How does a small protein grip a surface made mostly of charged and polar side chains? The site on the bacterial UPF0102 protein UW68_C0042G0005 mixes arginines, glutamines and acidic residues with a few aromatic and aliphatic groups. Its polar groups are comfortable in water, so a binder that covers them must offer something in exchange.

Target sequence: MKKDNKVTGNRGEMLAVEYLQKKGYKIEERNFRTRFGELDIVCWDGQILVFVEVKTKIGHDFGDPEEMVDKRKLSQVKRMGEAYLQSTYKDTPCRVDVVAVVLEKNGDVERLEHYEAVY

Starting binder, a 90-residue helical minibinder: MTPREELLALARKMYVVGGEAQGNDPPTDEEDARLVDGLERFSDERLEAQAASLRRQAEEDEEEDPLWAEALRLWADLIEAFIEARRAEQ

All structures and binding effects here are computed, and only experiments could confirm them. Each design is made from the best one so far, called the baseline. Mutations are always in the binder, and target residues are labelled as such.

## Design 1: Q57D+W75Y

With Q57D+W75Y, predicted binding improves greatly over the starting baseline. On helix 3, D57 keeps the hydrogen bond that Q57 makes to target Y119 and adds a salt bridge to target R79. On helix 4, W75 lies against target F36, R79, E82, A83 and Q86. The smaller Y75 still meets target F36 and E82, and it hydrogen-bonds to target Q86 and the backbone of target A83.

Both mutations add polar partnerships, so either could account for the gain. Both are carried forward.

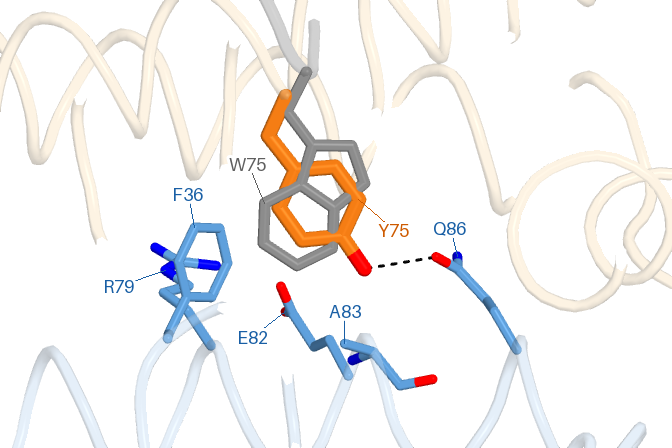
W75Y beside target F36, R79, E82, A83 and Q86, with the old side chain gray, the new one orange and target residues blue. In every panel, a dashed line is a polar contact in that particular model; only those that persist from model to model count as bonds in the text.

## Design 2: M14L+Q50Y

According to the structural model, M14L+Q50Y sharply decreases binding. In the baseline, M14 on helix 1 rests against target R35 and F36, while Q50 on helix 3 hydrogen-bonds to target E82 and Q86. A bulky tyrosine may fit that polar niche poorly, but the variant cannot be placed reliably on the target, so its contacts are unknown. The baseline stays.

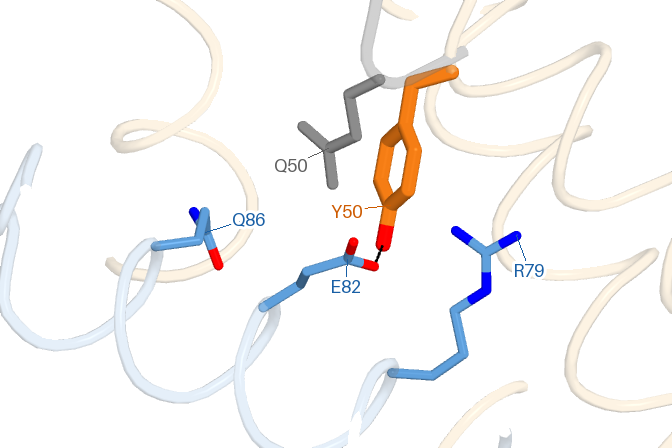
Q50Y with target R79, E82 and Q86.

## Design 3: M14L+L72K

Set against the baseline, M14L+L72K is predicted to bind far less well. No dependable complex emerges. L72 on helix 4 normally leans on target R79, where a lysine would bring positive charges together. That repulsion is plausible, but M14L, next to target R35 and F36, is shared with the previous design and could also be responsible. Neither is kept.

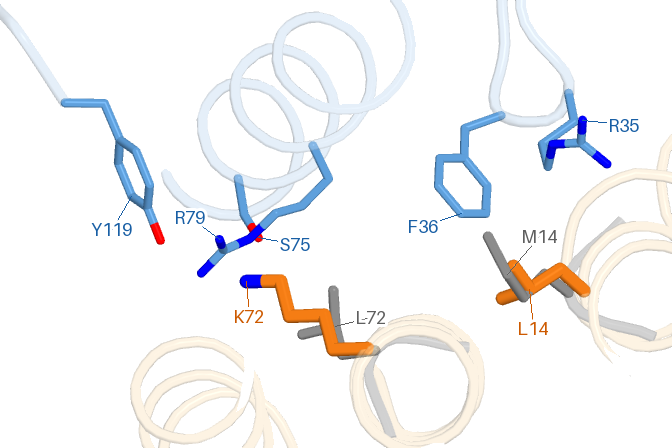
M14L+L72K overlaid on the baseline pose, with target R35, F36, S75, R79 and Y119.

## Design 4: W68F+Y75R

With W68F+Y75R, computed binding deteriorates severely, and the binder's placement becomes uncertain. Baseline W68 on helix 4 contacts target F36, Q76 and R79 and hydrogen-bonds to target S75. Phenylalanine is smaller and lacks the indole NH, while Y75R replaces another ring beside target F36 with a flexible cation. The pair probably erodes the aromatic packing there, and it is dropped.

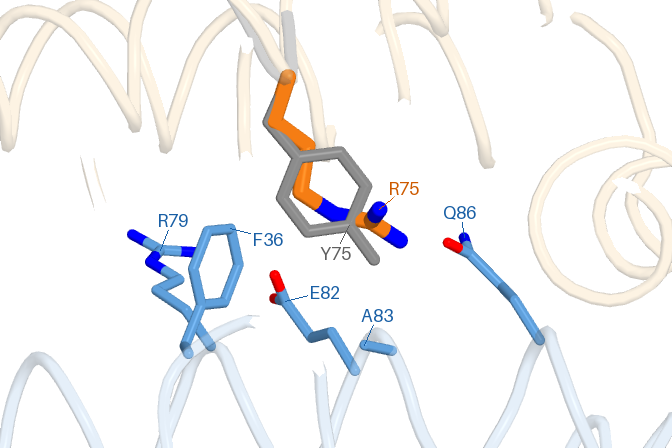
Y75R overlaid on the baseline pose, with target F36, R79, E82, A83 and Q86.

## Design 5: F42Q+W68D

The model indicates that F42Q+W68D greatly decreases binding. F42, in a binder loop, sits against target L85, Q86 and D91, and W68 covers target F36, Q76 and R79. Exchanging both rings for smaller polar groups likely sacrifices buried surface, although there is no trustworthy structure to show it. The baseline is unchanged.

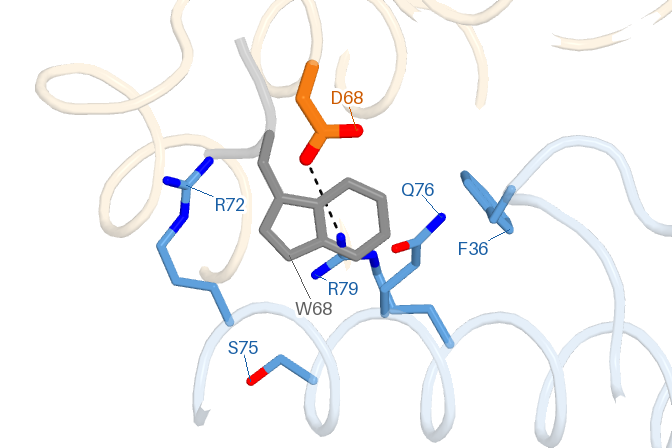
W68D with target F36, R72, S75, Q76 and R79.

## Design 6: M14F+E31D

Compared with the baseline, M14F+E31D has far inferior predicted binding, with no clear bound arrangement. E31 on helix 2 forms a salt bridge with target R33; aspartate keeps the charge but may not reach. Phenylalanine, meanwhile, may adapt to target R35 and F36 less readily than the flexible M14. The effects cannot be separated, and both mutations are discarded.

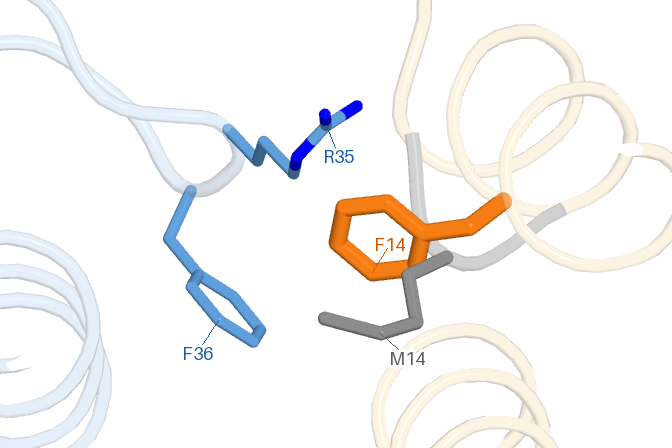
M14F with target R35 and F36.

## Design 7: S53N+Y75F

With S53N+Y75F, modelled binding falls steeply. Phenylalanine lacks the hydroxyl that lets Y75 bond to target Q86 and the backbone of target A83. S53N also alters a helix 3 residue that hydrogen-bonds to target R79. Lost polar contacts are a reasonable guess, but the variant's geometry is too uncertain to check. The baseline stands.

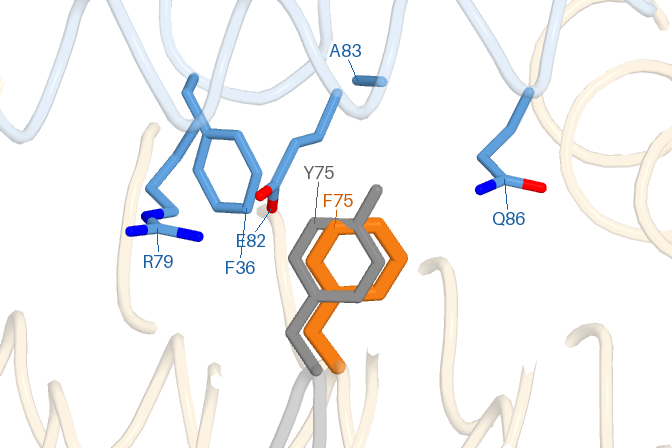
Y75F with target F36, R79, E82, A83 and Q86.

## Design 8: R34T+R46T

In the model, R34T+R46T strongly decreases binding and leaves the complex poorly defined. Binder R34 lies against target S87, and binder R46 forms a salt bridge with target D91. Threonine is short and neutral, so it probably replaces neither contact, and its branching tends to disfavor helices. Neither mutation is retained.

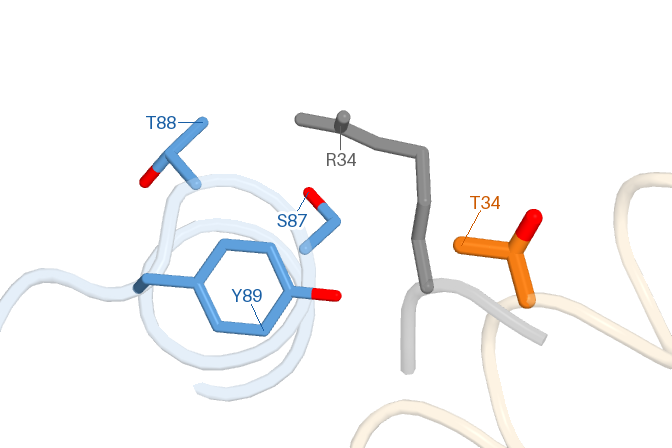
R34T with target S87, T88 and Y89.

## Design 9: T28I+L35T

Set against the baseline, T28I+L35T shows superior predicted binding. Loop residue T28 only grazes target R33, and I28 similarly grazes target R35. On helix 2, L35 presses on target R35 and A83, whereas T35 makes only faint contact with target A83, Q86 and S87.

These local contacts do not explain the gain. A wider adjustment may: binder Y15 and Q22 settle against target F36 and binder P26 against target R35, though some other contacts with target R33 and R35 disappear. Both mutations join the baseline.

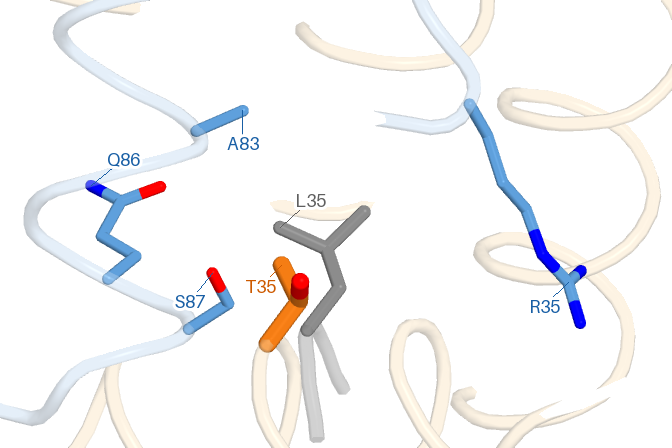
L35T with target R35, A83, Q86 and S87.

## Design 10: E31D+R46L

With E31D+R46L, predicted binding deteriorates markedly, and no reliable placement is found. In the current baseline, E31 hydrogen-bonds to the backbone of target R35, and R46 to the backbones of target D91 and T92. Backbone groups have little freedom to move toward a shorter partner such as aspartate, and a leucine side chain cannot hydrogen-bond at all. Either loss could matter, and the pair is set aside.

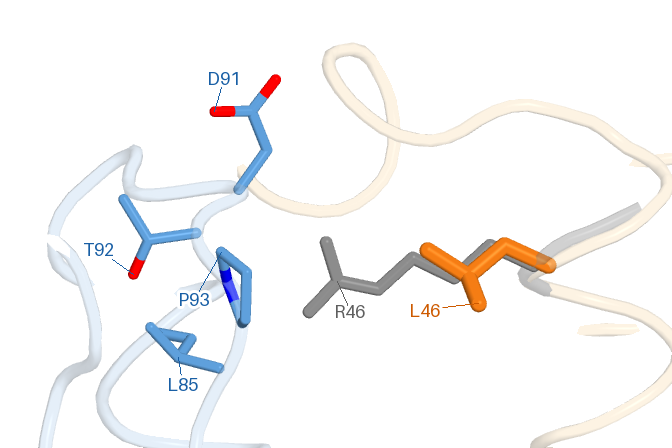
R46L overlaid on the baseline pose, with target L85, D91, T92 and P93.

## Design 11: P26E+S53D+E64I

According to the model, P26E+S53D+E64I increases binding. P26 rests on target R35, while E26 only brushes target R33 and R35. D53 gives up the hydrogen bond from S53 to target R79 and hardly touches it. I64 lies against target R72 in place of the E64 salt bridge.

Elsewhere, binder N24 gains a backbone hydrogen bond to target R35, binder R46 regains its salt bridge with target D91, and binder E31 loses some packing. The new acids may suit the nearby arginines at a distance, but the contacts give no clear cause. All three mutations are carried forward.

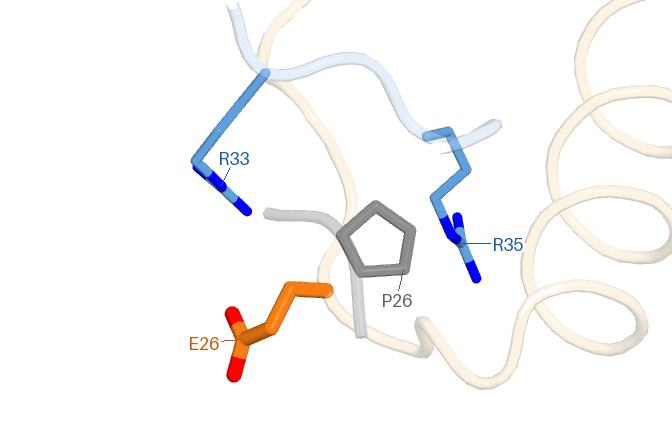
P26E with target R33 and R35.

## Design 12: L39Y+R41W+D65Q

Against the new baseline, L39Y+R41W+D65Q is computed to bind far less well. Y39 and W41 keep their predecessors' partners, target Q86 and Y89 respectively, so the rings find nothing new. Q65 touches target R72 but loses the D65 salt bridge. Binder D53 now pairs with target R79 but also approaches the like-charged target E82, and binder N24 loses hydrogen bonds to target T34 and R35. These polar costs may outweigh the gains, and the baseline stays.

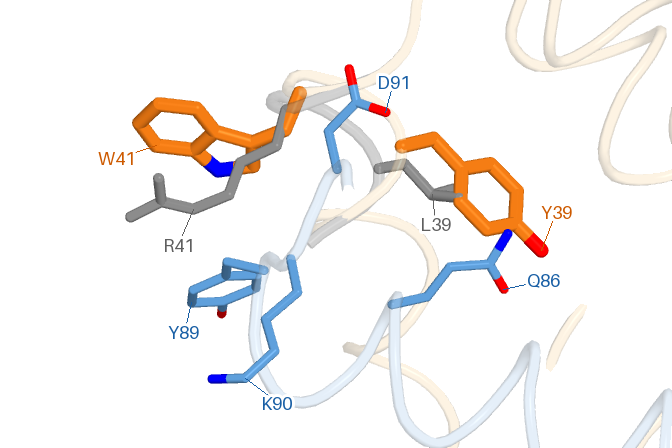
L39Y+R41W with target Q86, Y89, K90 and D91.

## Design 13: E26P+Y75W

With E26P+Y75W, which restores two starting residues, predicted binding drops sharply. P26 has no persistent target contact, where E26 has marginal ones. W75 packs broadly and still hydrogen-bonds to target Q86, but the bond to the backbone of target A83 is gone. This suggests that a well-placed hydroxyl matters more here than ring size, although the proline may contribute too. Neither reversion is kept.

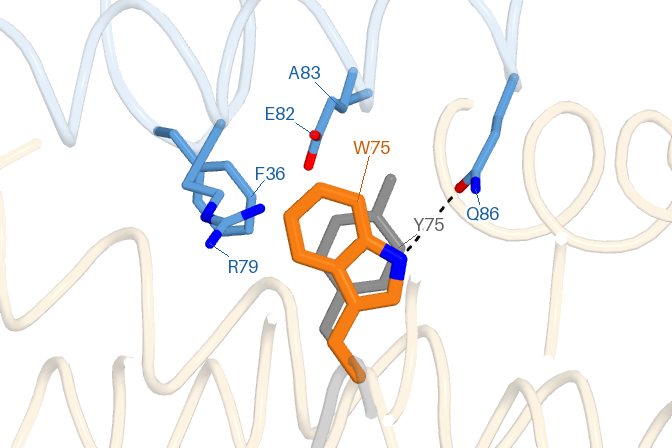
Y75W with target F36, R79, E82, A83 and Q86.

## Design 14: D37E+Y75F

The model predicts that D37E+Y75F greatly decreases binding. D37 scarcely reaches target Y89, while the longer E37 lies against it and hydrogen-bonds to it. F75, however, retains only packing with target Q86, losing the tyrosine's hydrogen bonds and its contact with target F36 and A83. Y75F is the likelier cause, perhaps because the hydroxyl also holds the ring in position. The baseline is retained.

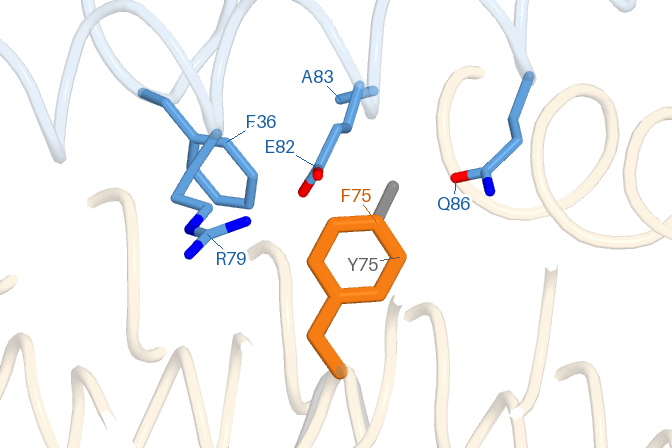
Y75F beside target F36, R79, E82, A83 and Q86.

## Design 15: D37I+L54Y

Compared with the baseline, D37I+L54Y has much weaker predicted binding. I37 makes fuller contact with target Y89 than D37 does. Y54 keeps the contact of L54 with target R79 and adds packing and a hydrogen bond with target E82. However, binder Q50 loses its hold on target E82, and binder I28 leaves target T34. The tyrosine may be displacing an existing partner, so new contacts need not mean a net gain. Both mutations are dropped.

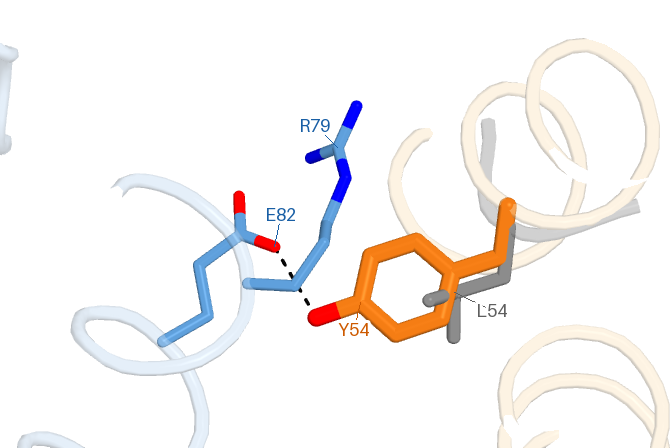
L54Y with target R79 and E82.

## Design 16: T35E+W68Q

With T35E+W68Q, computed binding deteriorates greatly, and the bound geometry is unresolved. Glutamine removes the broad ring that W68 lays on target F36 and Q76. Glutamate adds length and charge where T35 skims target A83, Q86 and S87. Harm from losing the tryptophan would fit the other W68 variants, though none isolates it. Neither mutation is adopted.

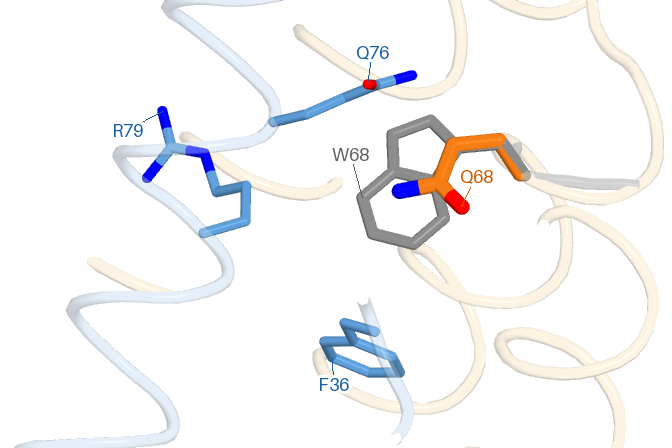
W68Q overlaid on the baseline pose, with target F36, Q76 and R79.

## What the target wants

The best design is design 11, which carries P26E+T28I+L35T+S53D+Q57D+E64I+W75Y. It is predicted to bind far better than the start, with a confidently modelled interface.

Final sequence: MTPREELLALARKMYVVGGEAQGNDEPIDEEDARTVDGLERFSDERLEAQAADLRRDAEEDEEIDPLWAEALRLYADLIEAFIEARRAEQ

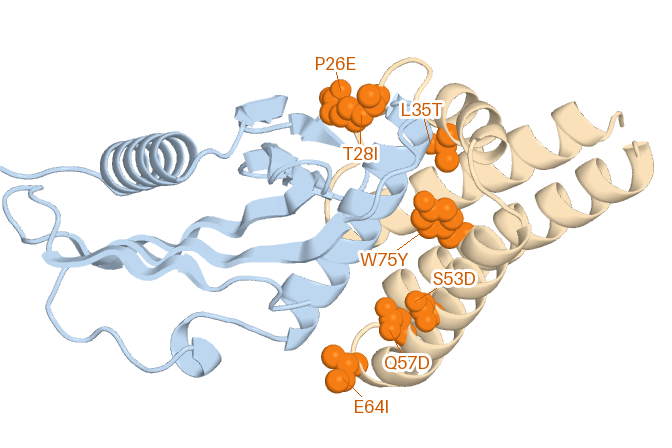
The whole final complex, with the target pale blue, the binder pale orange and side chains that differ from the start as orange spheres.

Because mutations always arrive in groups, preferences at single positions are inferences. The predictions most consistently favor two aromatics on binder helix 4: tryptophan at 68, against target F36 and Q76, and tyrosine at 75, which touches target F36 and bonds to target Q86 and the backbone of target A83. Binder M14, Y15 and Q22 complete the packing around target F36.

They also favor acids facing the target's helical arginines, with binder D57 at target R79 and binder D61 and D65 at target R72. Nonpolar binder residues L54, L72 and I64 lie along those same arginines, so not every neighbor needs a charge. Further out, long polar side chains link binder E31 to the backbone of target R35, binder R34 to target S87, binder R46 to target D91, and binder Q50 to target E82 and Q86. Binder F42 adds a ring beside target Q86, K90 and D91.

The predictions disfavor designs that replace binder M14, W68 or Y75, shorten those long polar side chains, neutralize binder D65, or put lysine at binder position 72. They likewise disfavor combinations that add aromatic bulk at binder positions 39, 41, 50 or 54. An added contact appears worthwhile only when the surrounding packing and polar partnerships largely survive it.